Pseudoazurin is a small copper protein that carries electrons, here from bacteria of the Pseudomonadota. The site considered is a methionine-rich patch built mostly from loops, with a few helical residues alongside.

The target sequence is: MKKTLTALAASAALLMLANPAHAAEHVVKMLNNGKEGGMVFEPAYLKVDVGDTVIFEPTNSGHQVRSLAVPEGITPWKSELDKPFTLKVDKEGLYFYDCPPHLMMAMIGIIQAGKATNREAVEKAFKANRGRMMMNGKRADKLLEAIQ

The starting design, a 72-residue minibinder, is: DPFKEFKNWLLEKRANGEDKISSNDIADILDKLAKKTKDPVKKTDLIRLKDGFKEMGGYIDDDTYKDIVKII

The predicted pose of the binder on its target:
Amino acid sequence: MKKTLTALAASAALLMLANPAHAAEHVVKMLNNGKEGGMVFEPAYLKVDVGDTVIFEPTNSGHQVRSLAVPEGITPWKSELDKPFTLKVDKEGLYFYDCPPHLMMAMIGIIQAGKATNREAVEKAFKANRGRMMMNGKRADKLLEAIQ
Amino acid sequence: DPFKEFKNWLLEKRANGEDKISSNDIADILDKLAKKTKDPVKKTDLIRLKDGFKEMGGYIDDDTYKDIVKII
């Protein structure tokens, strides 16, 4: 009778080793003015692990977040203006996004989870939108270069 | 086309020997163009650009000038 309790303890210890330590929360602020200038996501480039959560905070008014390119199988998103938005990073790859009201000011960002599996799609979407960036174009070009 | 008018304004500033173009002067011309623009999409774009240059202040750099002229 007491010898069967040892098997239950071993099973519980095995479950304790399957810990979710990889599920971190990250904050990206939507700012009128940040360290990299006007109309920014801060940080603009964010390296995360698959399973992490990213919270977009509209610290200033007039901002929202829209996906421009995401890993295959991920549903594109668009937050409501001035509303926080929570992204569960469920797949490896690049999540390229903008603030639609401020695309002309290069208010864009990239989340990278693991390898840049969809780099070509992100570069295509970037090129398609680069022709609208009349302000901060050099900042946008530098962001694309941050992809690992 | 108000963006063509904006481009011509920028080109004329450089042709008149103005090597530094004031961000506030850009905001002023964009405001004037927005007020006379009837297309709501173009009008909204002009207003957002005006607000961006107004907040920037100072003078535009050469890379910004090149981007504007190339894009429009």
């Amino acid at each position: 009778m007491k010898k069967t309790l040892t098997a239950l303890a071993a099973s519980a210890a095995l479950l304790m080793l399957a810990n979710p330590a990889h599920a971190a929360e990250h904050v990206v602020k939507m700012l009128n003015n940040g360290k990299e200038g006007g109309m920014v996501f801060e940080p603009a480039y964010l390296k995360v692990d698959v399973g992490d959560t990213v919270i977009f905070e509209p610290t200033n008014s007039g901002h929202q977040v829209r996906s421009l390119a995401v890993p295959e199988g991920i549903t594109p998103w668009k937050s409501e203006l001035d509303k926080p938005f929570t992204l569960k990073v469920d797949k490896e790859g690049l999540y390229f996004y903008d603030c639609p009201p401020h695309l002309m000011m290069a208010m864009i960002g990239i989340i990278q989870a693991g390898k840049a599996t969809n780099r070509e799609a992100v570069e295509k979407a970037f090129k398609a939108n680069r022709g609208r960036m009349m302000m901060n174009g050099k900042r946008a070009d530098k962001l694309l270069e941050a992809i690992q | 086309d108000p963006f063509k008018e904006f481009k011509n304004w920028l080109l004329e500033k450089r042709a008149n020997g103005e090597d530094k173009i004031s961000s506030n002067d850009i905001a002023d011309i964009l405001d004037k163009l927005a007020k006379k623009t009837k297309d709501p999409v173009k009008k909204t774009d002009l207003i957002r650009l005006k607000d961006g240059f107004k907040e920037m202040g100072g003078y535009i750099d050469d890379d910004t000038y090149k981007d504007i002229v190339k894009i429009i």

Every verdict on binding comes from a predicted score for the interface, and the structures too are computed rather than measured.

In the starting design, binder helix 3 sets D45 against target M104, R48 against target P101, L49 against target M104 and M134, and F53 and M56 against target M135. On binder helix 4, D63 and D67 form salt bridges with target K138 and R130 respectively, while I71 and the terminal I72 reach target M134. Each mutant is made from, and compared with, the current lead, which at first is this design.

What happens when the binder takes L49D in helix 3, I68Y in helix 4 and I72N at its tail? The mutant ranks far worse. The original side chains all meet target M134, I68 only faintly, and without them the binder cannot be placed reliably. Putting charged and polar groups among methionines is a plausible cause, though no single mutation can be blamed.

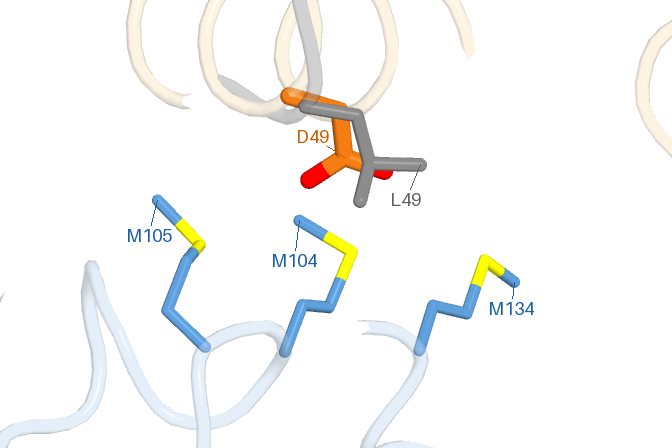
L49D is shown near target M104, M105 and M134, with the mutant laid onto the earlier pose, the old side chain gray, the new one orange and target residues blue. In every panel, a dashed line is a polar contact in that particular model; only those that persist from model to model count as bonds in the text.

Does binder helix 3 benefit from R48M? No, it is inferior by the score. R48 rests against target P101, whereas the methionine mutant has no dependable docked position. Methionine keeps a long, flexible chain, so the loss of the charged tip may be what matters.

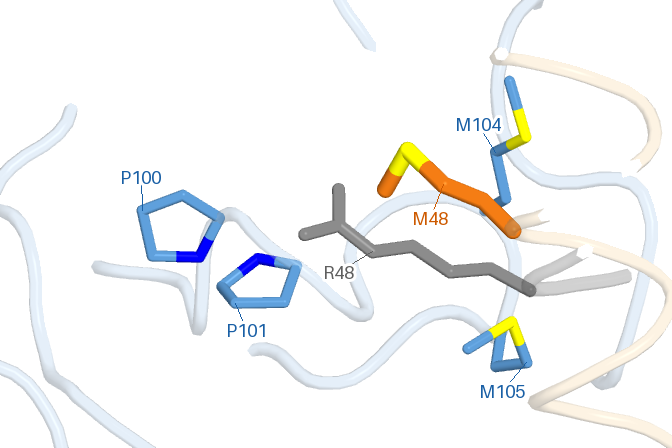
R48M is shown with target P100, P101, M104 and M105.

How about M56L, farther along the same helix? This is predicted to be harmless but no help, and M56 stays. Leucine lies against target M135 just as methionine does, suggesting that another aliphatic side chain of similar size can do the job.

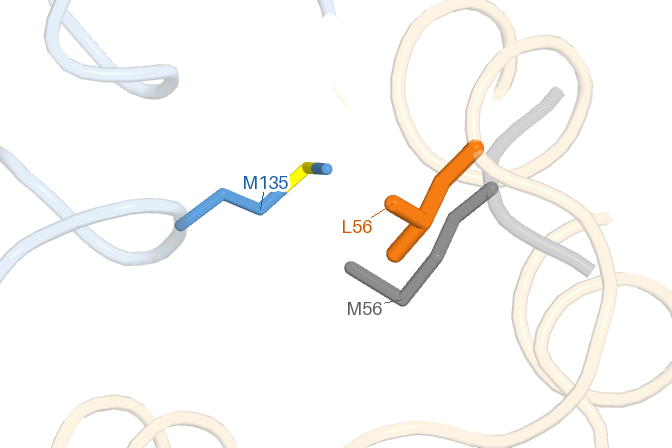
M56L is shown beside target M135.

Would R48L, a branched hydrocarbon in helix 3, suit the site? The calculation disfavors it. Arginine's contact with target P101 again gives way to an uncertain pose. Leucine might seem a natural partner for a proline ring, but both nonpolar replacements suggest that this position prefers a side chain with a water-friendly end.

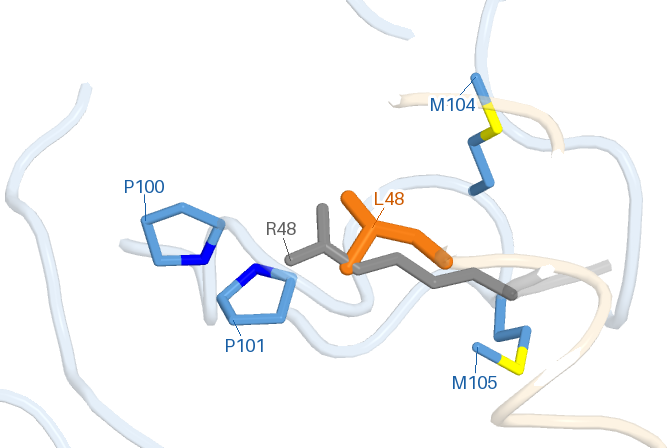
R48L is shown with target P100, P101, M104 and M105.

What does D45I do, one turn earlier in helix 3? It is predicted to be harmful. D45 sits against target M104, and with isoleucine no trustworthy arrangement emerges. A methionine neighbor is apparently not reason enough to remove the carboxylate.

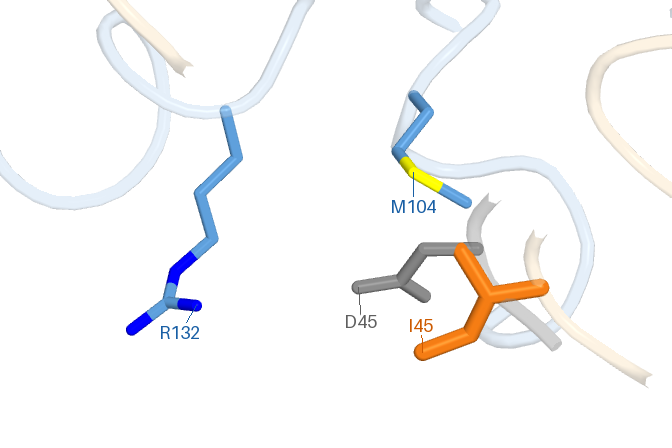
D45I is shown near target M104 and R132.

How does the binder fare with I71N, at the end of helix 4? This mutant is far superior by the score and becomes the current lead. Isoleucine lies against target G131, M133 and M134. Asparagine keeps the M134 contact and adds a hydrogen bond to that residue's backbone, which a hydrocarbon side chain cannot make.

The pose also shifts. Binder F53 gains target M105, while binder M56 reaches target G38 and makes a backbone hydrogen bond with target N33. The salt bridges of binder D63 and D67 are lost, so the new seating seems worth more than those charge pairs.

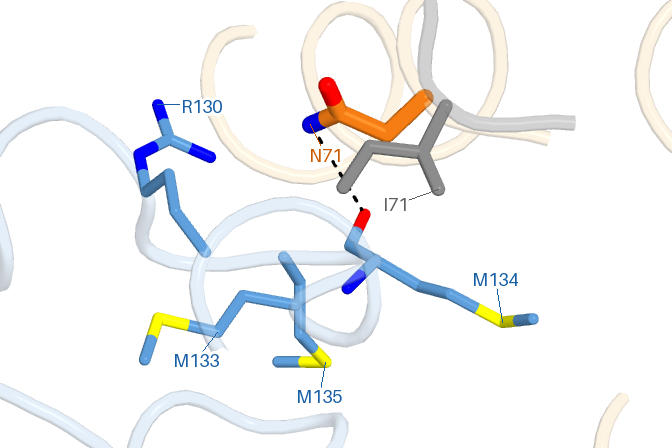
I71N is shown with target R130, M133, M134 and M135, with the old binder laid onto the new pose.

With N71 in place, what comes of D67H in helix 4? It ranks far worse. In the current lead, D67 touches target M135 and hydrogen-bonds to the backbone of target N136 and G137. Histidine instead bonds to the backbone of target R130, G131 and M133, and the binder moves. Binder F3 loses target M134, F53 loses target M105, and D45 loses its salt bridge with target R132. The new hydrogen bonds apparently cannot repay the disruption elsewhere.

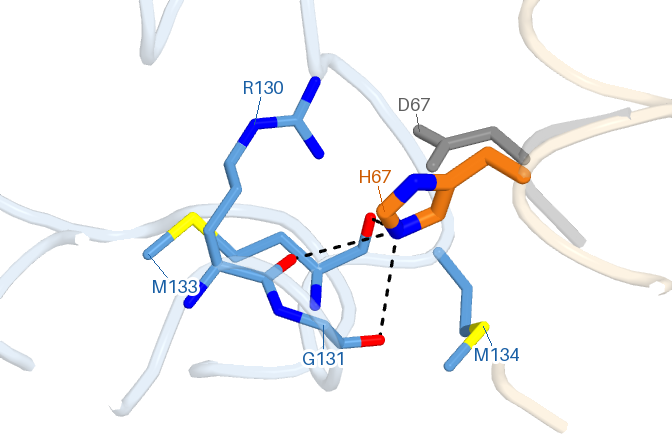
D67H is shown with target R130, G131, M133 and M134, with the old binder laid onto the new pose.

What if F53V in helix 3 is combined with I68V and N71Y in helix 4? The calculation strongly disfavors the combination. V53 keeps target M135 but no longer reaches target M105, and position 68 remains a glancing contact. Y71 makes no lasting contact, giving up the hydrogen bond to target M134. Binder L49 gains target M135, but M56 and D67 lose it. The missing ring and missing amide are both plausible causes, and this mutant cannot separate them.

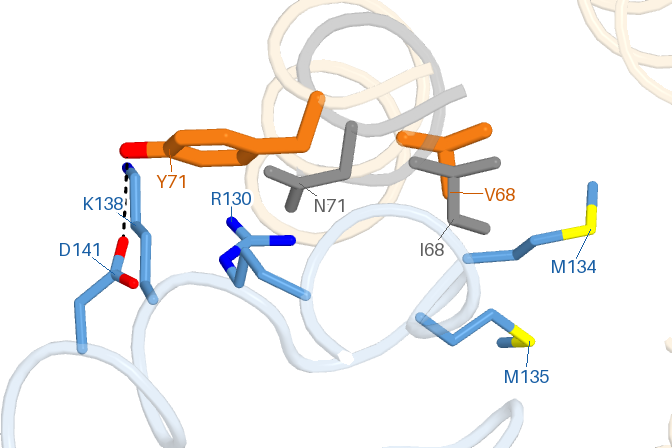
N71Y and I68V are shown with target R130, M134, M135, K138 and D141, with the old binder laid onto the new pose.

Can helix 3 make use of an aromatic ring through D45Y? The mutant is far inferior by the score. Tyrosine still meets target M104 but cannot form aspartate's salt bridge with target R132. Binder R48 gains target M104 and D63 pairs with target K138, yet F3 loses target M134 and M56 loses target N33 and M39. The small acid seems to help seat the whole interface.

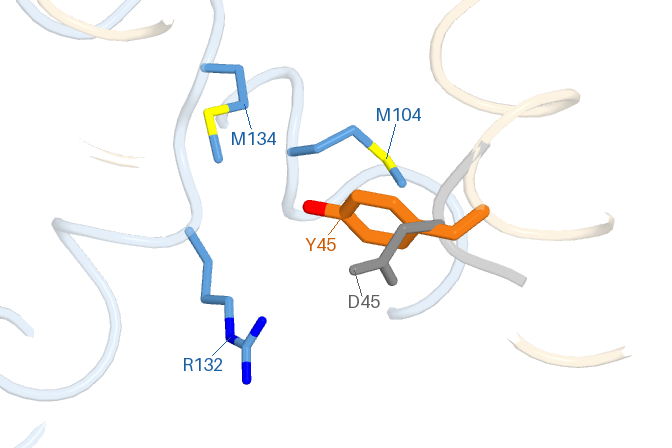
D45Y is shown with target M104, R132 and M134.

Does shortening a helix 3 side chain with E55A make a difference? Yes, it ranks better, and A55 joins N71 in the current lead. Both glutamate and alanine only graze target N32, N33 and M39, so the contacts do not explain the gain. Alanine's preference for helices, or the removal of an unpaired charge at the rim, may contribute.

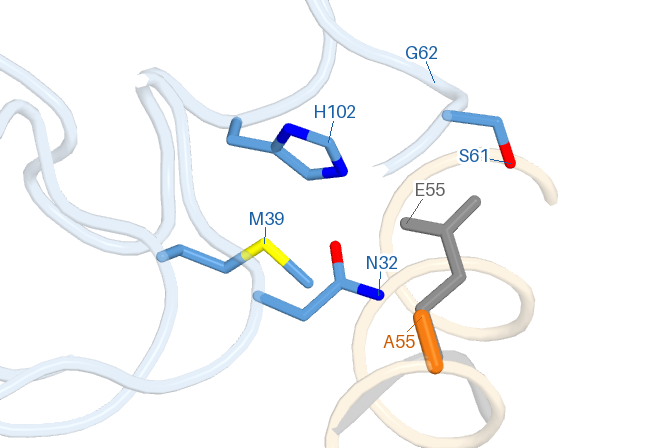
E55A is shown near target N32, M39, S61, G62 and H102.

What follows from D63E and I68L in helix 4, together with I72A at the tail? The set is predicted to be helpful, and all three mutations enter the current lead. L68 settles against target M134, which isoleucine only brushes, while A72 largely withdraws from it. E63 just reaches target K138, where D63 has no stable partner. Leucine's different branching may improve the fit, but the credit belongs to the group.

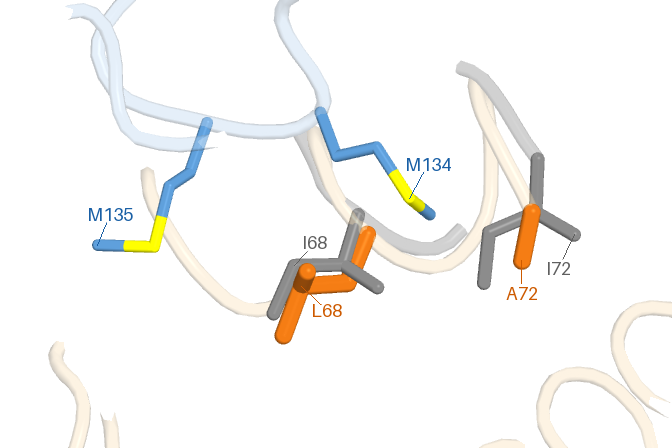
I68L and I72A are shown with target M134 and M135.

Is there anything to gain from M56F in helix 3? No, the calculation disfavors it. Phenylalanine keeps methionine's contacts with target G38, M39, M105 and M135, but the backbone hydrogen bond with target N33 disappears. The rigid ring may prevent the close approach that this bond needs.

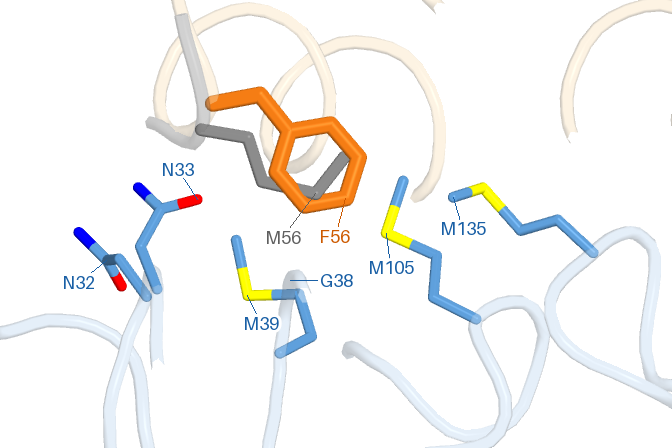
M56F is shown with target N32, N33, G38, M39, M105 and M135.

How do G52S and F53D in helix 3 perform alongside E63K in helix 4? Together they are predicted to be very harmful, and no reliable pose remains. In the current lead, F53 rests on target M105 and M135, G52 skims target M39, H102 and M105, and E63 lies near target K138. An acid among methionines, crowding from serine and repulsion between lysines could each play a part.

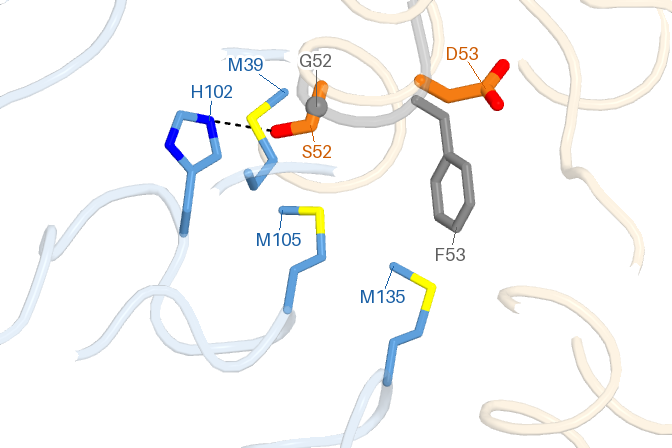
G52S and F53D are shown with target M39, H102, M105 and M135.

Where does M56I leave the binder? It ranks about the same, so the current lead keeps methionine. Isoleucine preserves the backbone hydrogen bond with target N33 and the contacts with target G38, M39 and M105. It loses target M135, while binder N71 adds a hydrogen bond to the backbone of target M133. As with leucine, a medium-sized aliphatic side chain appears sufficient.

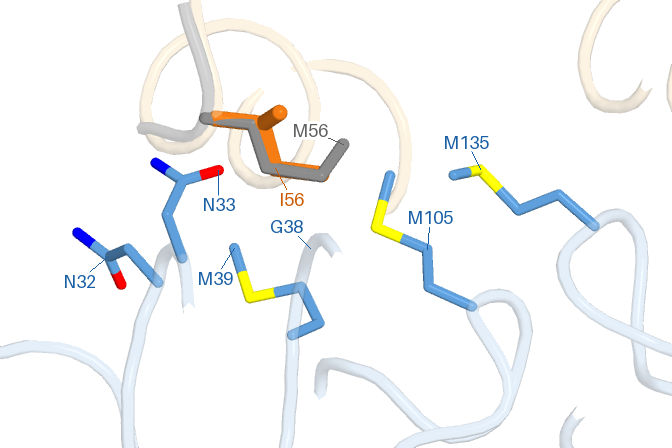
M56I is shown with target N32, N33, G38, M39, M105 and M135.

What about reversing a charge in helix 3 with R48E? The mutant is about level by the score, and R48 stays. Glutamate leans on target P101 as arginine does, so a positive charge seems unnecessary. Either charge may serve better than a nonpolar end, although the methionine and leucine mutants come from an earlier lead.

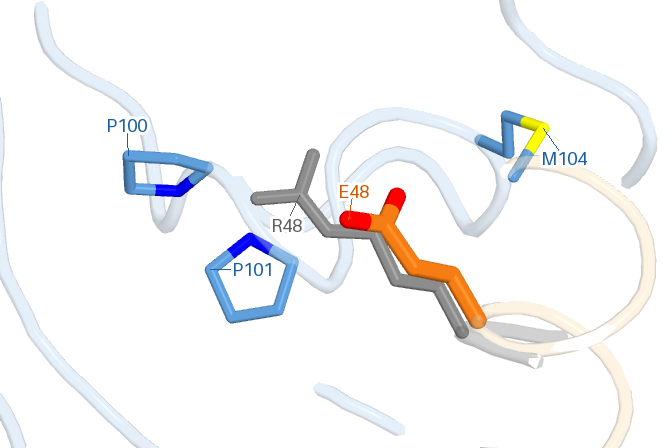
R48E is shown with target P100, P101 and M104.

And if E12K in helix 1 accompanies D45I and A55M in helix 3? This mutant ranks worse. Position 12 has no persistent target contact in either form. M55 makes a backbone hydrogen bond with target N32 and spreads across target N32, M39, G62, H63 and H102. I45 keeps target M104, which binder R48 also reaches, but gives up the salt bridge with target R132, and binder F3 loses target M134. A cost from removing D45 would agree with the other mutants there, but the effect of M55 alone is unknown.

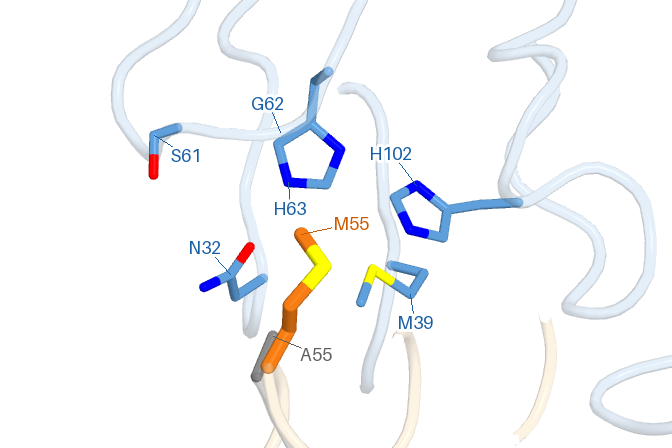
A55M is shown with target N32, M39, S61, G62, H63 and H102.

The best design overall carries E55A, D63E, I68L, I71N and I72A. It ranks far better than the start, and its interface is predicted with confidence.

Its sequence is: DPFKEFKNWLLEKRANGEDKISSNDIADILDKLAKKTKDPVKKTDLIRLKDGFKAMGGYIDDETYKDLVKNA

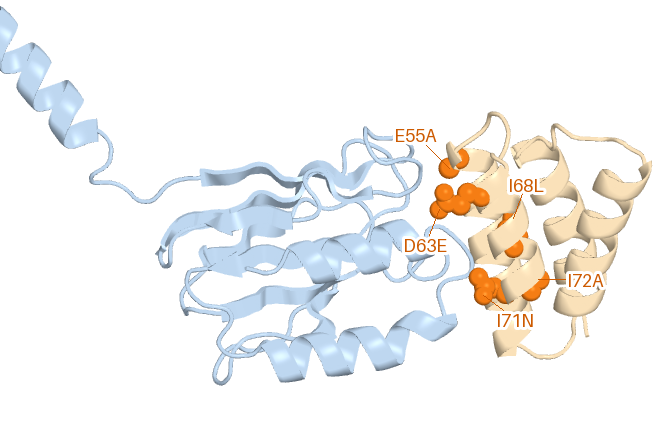
The whole final complex is shown with the target pale blue, the binder pale orange and the side chains that differ from the start as orange spheres.

Against this target, the predictions favor a hydrophobic center that covers the methionines. Binder L49 and F53 together span target M104, M105, M134 and M135, supported by binder F3 and L68 on target M134 and binder T64 on target M135. Binder position 56 suits a medium-sized nonpolar side chain, with leucine and isoleucine each ranking alongside methionine.

Around that center, they favor short polar side chains with specific partners: binder N71 for the backbone of target M134, binder D67 for the backbone of target N136, and binder D45 for the charge of target R132. Binder position 48 accepts arginine or glutamate against target P101, and position 55 does better with alanine than with glutamate.

The calculation argues against nonpolar or aromatic replacements for D45, nonpolar residues at 48, phenylalanine at 56 and histidine at 67. Acids at 49 or 53 and tyrosine at 71 also look best avoided, though that evidence comes only from combined mutations. Extra contact at one position is not enough for a better prediction when the polar links around the methionine patch are lost.